The target is the bacterial endoribonuclease YoeB: MSERRAILAPYFVEDLTFWIKNDRKVALRVKRLMDAALRDPFVGEGKPEPLKRLGPNHWSRRITDEHRLVYEVSASAVYFLQGRYHY

The starting nanobody, numbered sequentially along its chain: QVQLVESGGGLVQAGGSLRLSCAASGFTGKIFQMNWFRRAPGKEREFVAAIRVEDDRLFYTDSVQGRFTISRDHAKNTVSLQMNSLRPEDTAVYYCAAIQIIDGGMIWYWGQGTRVTVSA

Predicted complex (target, then binder):
């Protein structure tokens, strides 16, 4: 079993709540990107890119032109940090 | 006014140790992460170490892993970098930085830096 756990930071939960309340299509895309990151944090949908200024193993995927999914990768987990706006 | 003030830089011989401190003041909201960056002459700033405030998780660039230790003092609102087994290549201006998250966005604050020189 090589699947990673999802850990949701409080700021990310707020971002997800915003999308659920205000734009269901974006909320579903965020969920799809989360699933993709859990299966393979480094390749796949949303043009995953390293985000080195936050530290090692930080990555982003594109939600829209204006919004990014920001996450940190460990051996056992993906920490979802932010799901609204740019970094 | 938000301020980050670094201290503790200086001249030290290779193999020696220094402890840097960064005092943070003027923040009106939660800090997400405290960081140390460094800039050697002629090079770009590079990430050195960070501490994630909510859970005290630590991050280090590979070249300092095992030699440098980041820590923070909640009572004094300071972050420190203990630098052991220093090498000439660690010579740089060291910058404290803080990240604050507001409405899902990130705001970066930077100190003015403290110089560390490691002599052979």

All structures here are computer models, and every binding outcome is predicted from them rather than measured.

## Step 1: CDR2 and CDR3

How does the starting design fare with R57Q+F59M+I99M?

It is expected to suffer. Binder Arg57 forms a salt bridge with target Glu72 and rests against Tyr79, while binder Phe59 covers target Pro56, His58 and Glu72. Binder Ile99 only grazes target Leu54. The variant has no reliable pose; losing the charge or the ring could matter, but the replacements cannot be judged separately.

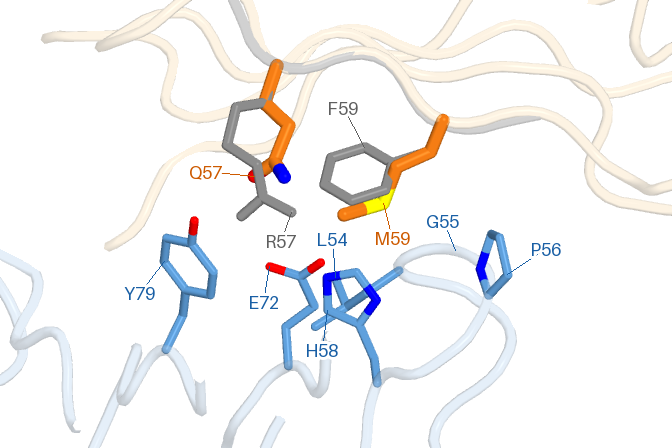
F59M and R57Q overlaid on the earlier pose near target Pro56, His58, Glu72 and Tyr79, with old side chains gray, new ones orange and target residues blue. Dashes in these pictures mark polar contacts in a single prediction; the text follows the consensus of the predictions, so the two can differ.

## Step 2: Position 33

What does Q33F do to the starting design?

It underperforms badly in silico. Binder Gln33 hydrogen-bonds to the backbone of target Leu54. Phenylalanine is bulkier and has no polar group to make that bond, which may be why no convincing complex emerges.

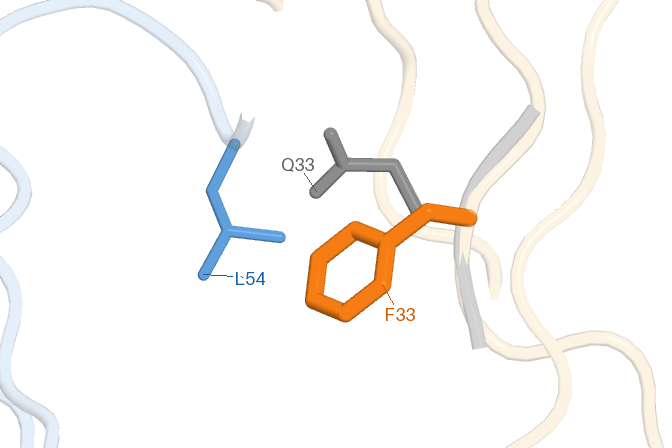
Q33F overlaid on the earlier pose beside target Leu54.

## Step 3: Position 59

What happens with F59L alone?

This replacement is expected to hurt. Leucine stays hydrophobic but lacks the flat face that binder Phe59 presents to target Pro56, His58 and Glu72. Its own placement is uncertain, though the result suggests that shape and size matter here.

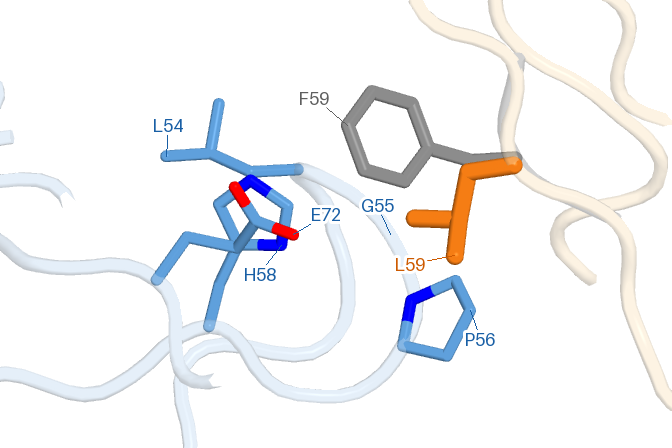
F59L overlaid on the earlier pose near target Pro56, His58 and Glu72.

## Step 4: CDR1 and CDR3

How does K30P+D103R+W108F compare with the start?

It outperforms the start in silico and becomes the incumbent, carrying all three replacements forward. Binder Pro30, like the lysine before it, only brushes target Tyr11. Binder Arg103 puts a like charge near target Arg84, which the aspartate hardly touched, and binder Phe108 keeps the contact with target Arg53 but loses Leu54.

Elsewhere, binder Asn35 and Arg57 gain hydrogen bonds to the target's Arg53 backbone and Tyr79, respectively. Binder Arg52 loses its bond to target His58, and binder Gly104 and Met106 let go of target Gln82. These mixed changes do not clearly explain the gain.

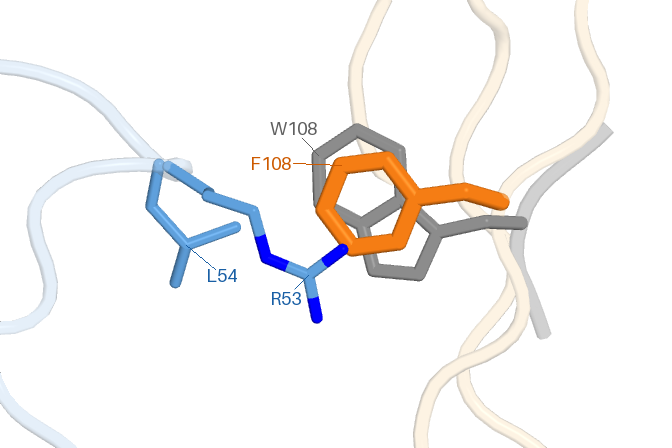
W108F beside target Arg53 and Leu54.

## Step 5: Position 52

What comes of trading a charge for a large ring with R52W?

The trade is expected to hurt severely. In the incumbent, binder Arg52 forms a salt bridge with target Glu72 and leans on Leu81. Tryptophan cannot supply that charge and may be too broad for the space; the variant has no dependable pose.

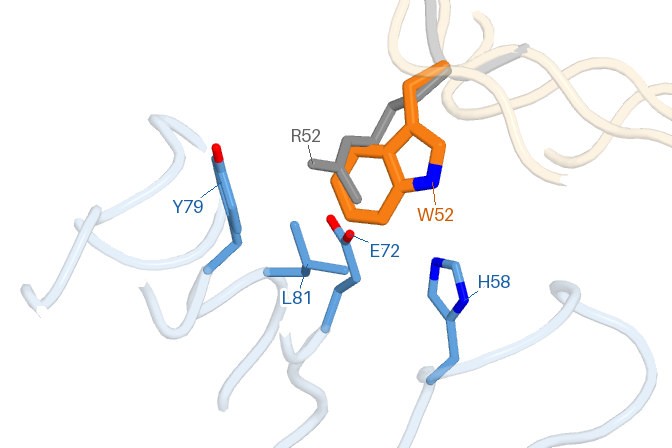
R52W overlaid on the earlier pose among target His58, Glu72, Tyr79 and Leu81.

## Step 6: Arginine at 33

How does the incumbent respond to Q33R?

The variant underperforms by a wide margin in silico, and its binding geometry is uncertain. Arginine can donate hydrogen bonds, but it is charged and longer than binder Gln33, so it probably cannot meet the backbone of target Leu54 in the same way.

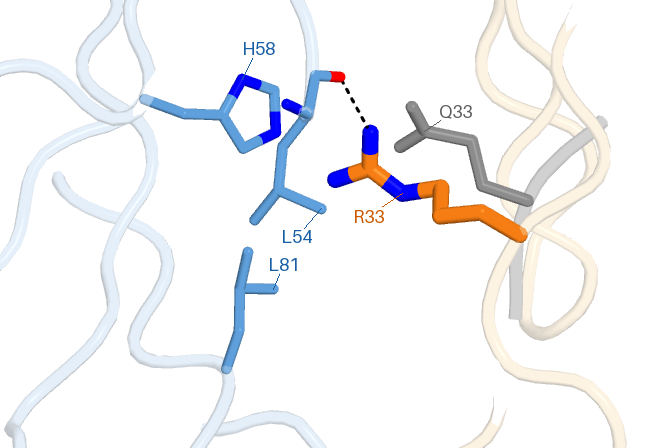
Q33R near target Leu54, His58 and Leu81.

## Step 7: Positions 32, 33 and 105

What is the effect of F32L+Q33E+G105R?

Together they are expected to hurt greatly, and no trustworthy pose results. In the incumbent, binder Phe32 contacts target Leu81, and binder Gly105 skims target Tyr85 and His86. Glutamate keeps the shape of binder Gln33 but lacks its amide donor, so the bond to target Leu54 is a plausible casualty, although this step does not isolate it.

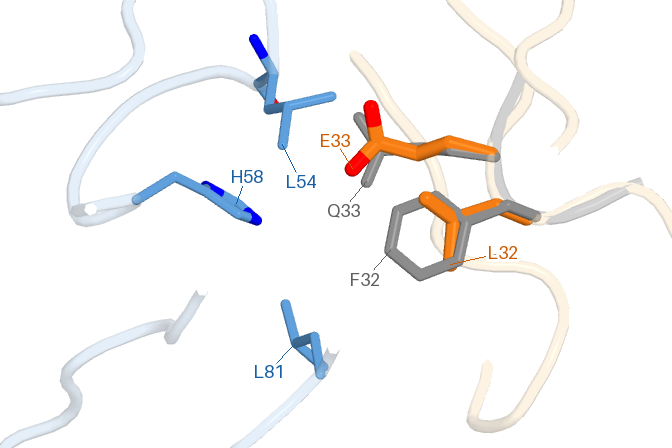
Q33E and F32L overlaid on the earlier pose near target Leu54, His58 and Leu81.

## Step 8: Positions 33 and 106

Where does Q33R+M106L land?

It lands far below the incumbent in silico. Both binder positions engage target Leu54, Gln33 through its hydrogen bond and Met106 through packing. The new contacts cannot be read reliably, and since Q33R alone fares so poorly, little can be concluded about leucine at 106.

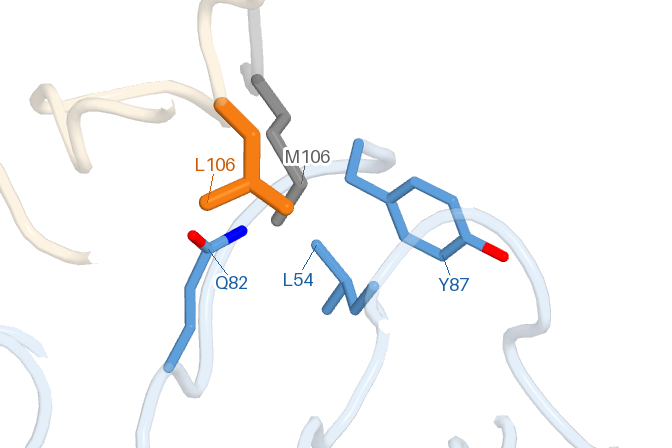
M106L near target Leu54, Gln82 and Tyr87.

## Step 9: Position 103

Does removing a charge with R103A make a difference?

It is expected to be about neutral, and the incumbent keeps Arg103. Alanine removes the like charge near target Arg84 but makes only glancing contact with Arg84 and Tyr85. Any repulsion there seems to cost little.

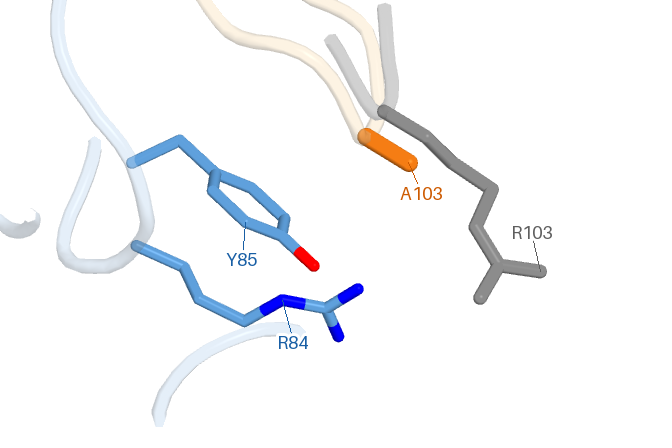
R103A beside target Arg84 and Tyr85.

## Step 10: Positions 32, 33 and 105 again

How does F32Y+Q33K+G105R perform?

It underperforms heavily in silico, with no credible pose. The binder gains a hydroxyl on the ring beside target Leu81 and a long side chain near target Tyr85, while lysine displaces the amide bonded to target Leu54. The loss of binder Gln33 is the likeliest cause, given the single replacements at that position.

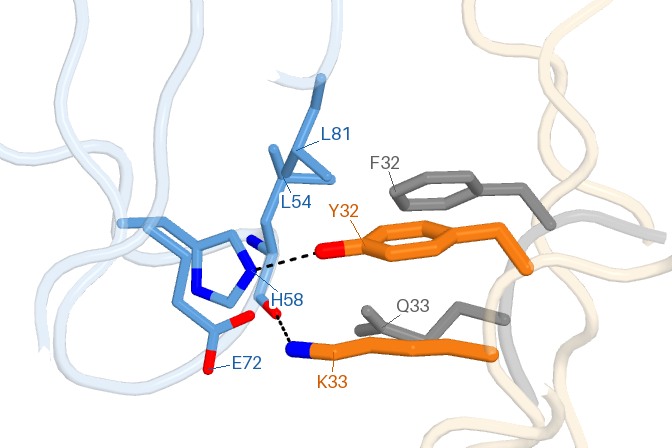
F32Y and Q33K near target Leu54, His58, Glu72 and Leu81.

## Step 11: Serine at 52

What does a small side chain, R52S, bring?

It is expected to hurt. Binder Arg52 reaches target Glu72 and Leu81, whereas serine makes no consistent contact. Binder Phe37 also loses its packing against target Arg53, and binder Arg57 its hydrogen bond to target Tyr79. Alongside R52W, this suggests that the position needs reach combined with positive charge.

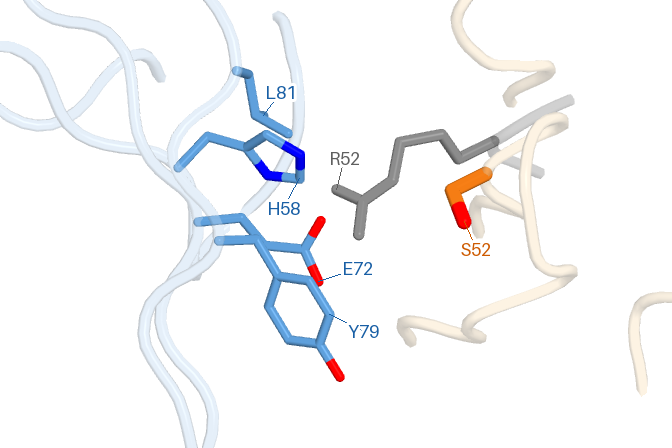
R52S among target His58, Glu72, Tyr79 and Leu81.

## Step 12: Positions 35 and 108

What follows from N35W+F108H?

The pair underperforms sharply in silico. Binder Asn35 bonds to the backbone of target Arg53, and binder Phe108 lies against the same residue. Tryptophan may crowd that backbone, and histidine offers a smaller, more polar ring, but without a reliable pose neither explanation can be singled out.

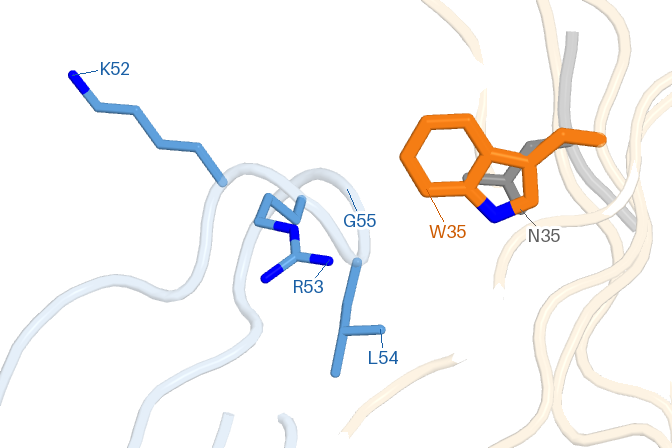
N35W beside target Lys52, Arg53, Leu54 and Gly55.

## Step 13: Positions 57 and 108

Does R57N+F108Y help or hurt?

It is expected to hurt a great deal, and the complex is poorly defined. Binder Arg57 holds target Glu72 by a salt bridge and Tyr79 by a hydrogen bond, packing against both. Short, neutral asparagine is unlikely to do the same, though the new hydroxyl near target Arg53 could also contribute.

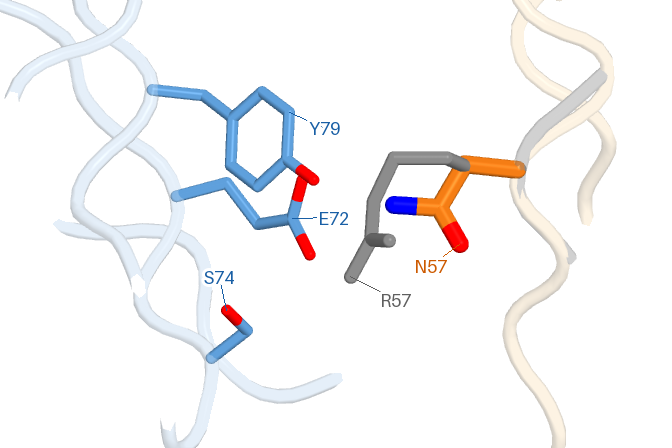
R57N overlaid on the earlier pose near target Glu72, Ser74 and Tyr79.

## Step 14: Positions 54 and 59

How does E54T+F59K measure up?

In silico it underperforms markedly and yields no firm pose. Binder Glu54 scarcely meets target Ala9 and Pro10, while binder Phe59 sits against target Pro56, His58 and Glu72. Lysine might seem a partner for Glu72, but the result fits a preference for the ring, with the threonine's share unknown.

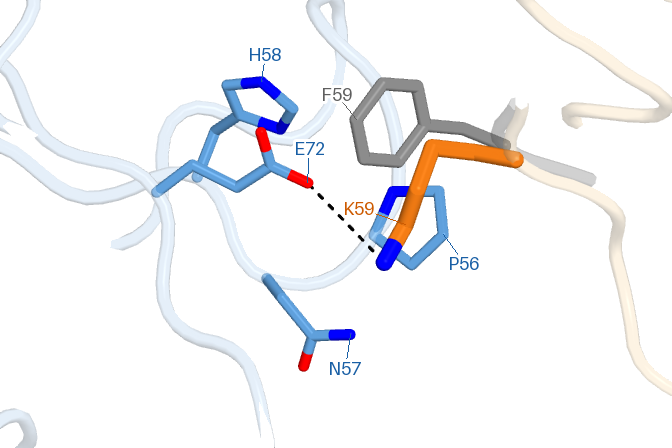
F59K near target Pro56, Asn57, His58 and Glu72.

## Step 15: Position 105

What does G105R do on its own?

It is expected to help, and it joins the incumbent. Where binder Gly105 hardly reached target Tyr85 and His86, arginine packs against Tyr85, an aromatic partner suited to its long chain and flat, charged tip.

Binder Phe32 regains contact with target Tyr11, and binder Arg52 and Gly104 recover their bonds to target His58 and Gln82, though binder Arg57 loses its bond to target Tyr79. The losses in steps 7 and 10 therefore probably come from the accompanying replacements.

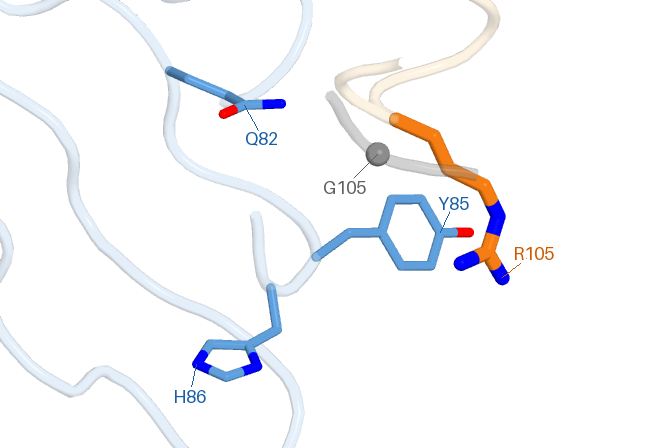
G105R near target Gln82, Tyr85 and His86.

## Step 16: Positions 32 and 108

How does the new incumbent fare with F32L+F108W?

The variant outperforms it in silico, and both replacements are kept. Binder Leu32 retains target Tyr11 but gives up Leu81, while the restored binder Trp108 spans target Leu54 as well as Arg53. The broader ring may drive the gain, but neither replacement is tested alone.

Binder Arg57 regains its bond to target Tyr79. Binder Asn35 and Arg52 lose theirs to target Arg53 and His58, and binder Phe59 slips off target Pro56.

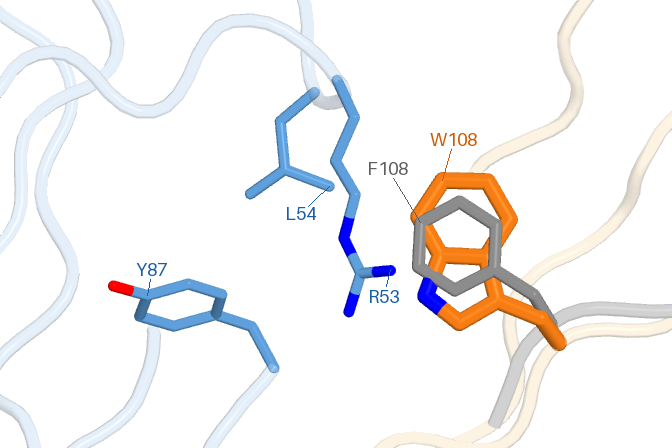
F108W near target Arg53, Leu54 and Tyr87.

## Step 17: Position 30

What is the result of P30W?

It is expected to help and is carried forward. Binder Pro30 only grazes target Tyr11, whereas tryptophan packs against target Pro10 and Tyr11 and hydrogen-bonds to Glu14. The indole seems to suit this helix by offering both a broad surface and an NH donor. Binder Arg52 and Met106 also gain packing against target Tyr79 and Gln82, respectively.

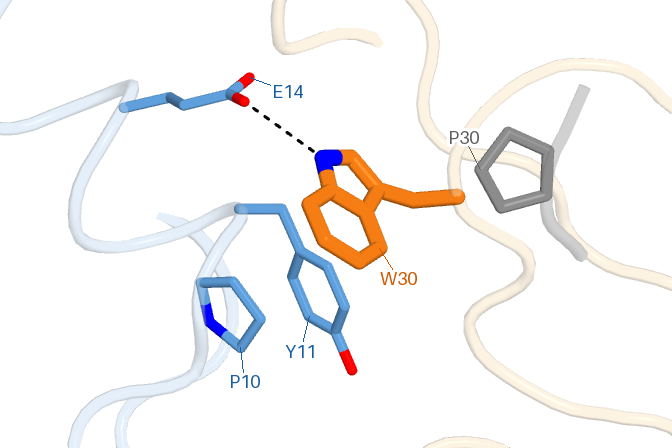
P30W beside target Pro10, Tyr11 and Glu14.

## What YoeB wants from a binder

The best design carries K30W+F32L+D103R+G105R, far outperforms the start in silico and has a confidently predicted interface: QVQLVESGGGLVQAGGSLRLSCAASGFTGWILQMNWFRRAPGKEREFVAAIRVEDDRLFYTDSVQGRFTISRDHAKNTVSLQMNSLRPEDTAVYYCAAIQIIRGRMIWYWGQGTRVTVSA

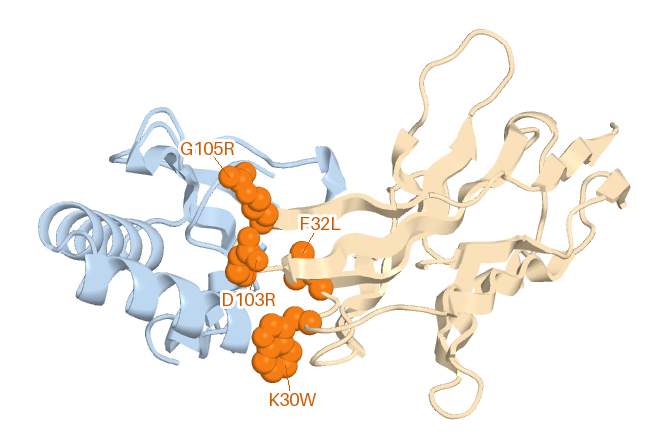
The final complex, with the target pale blue, the binder pale orange and side chains that differ from the start as orange spheres.

The predictions favor glutamine at binder position 33, bonded to the backbone of target Leu54. Around it they favor aromatic cover, with binder Trp108 on target Arg53 and Leu54, and binder Phe59 on target His58 and Glu72. Binder Phe47 also covers target Leu54 through Pro56, though it is never varied.

Target Glu72 appears to want the long, positive side chains of binder Arg52 and Arg57. Predicted binding also improves where large side chains replace marginal contacts, as with binder Trp30 on the target helix and binder Arg105 on target Tyr85. Binder position 32 accepts leucine, and 103 does about equally well with arginine or alanine.

The predictions argue against an aromatic or charged residue at binder position 33, against giving up Arg52, and against removing the ring at 59. They also disfavor losing Arg57 or putting tryptophan at 35, although that evidence comes only from combined replacements.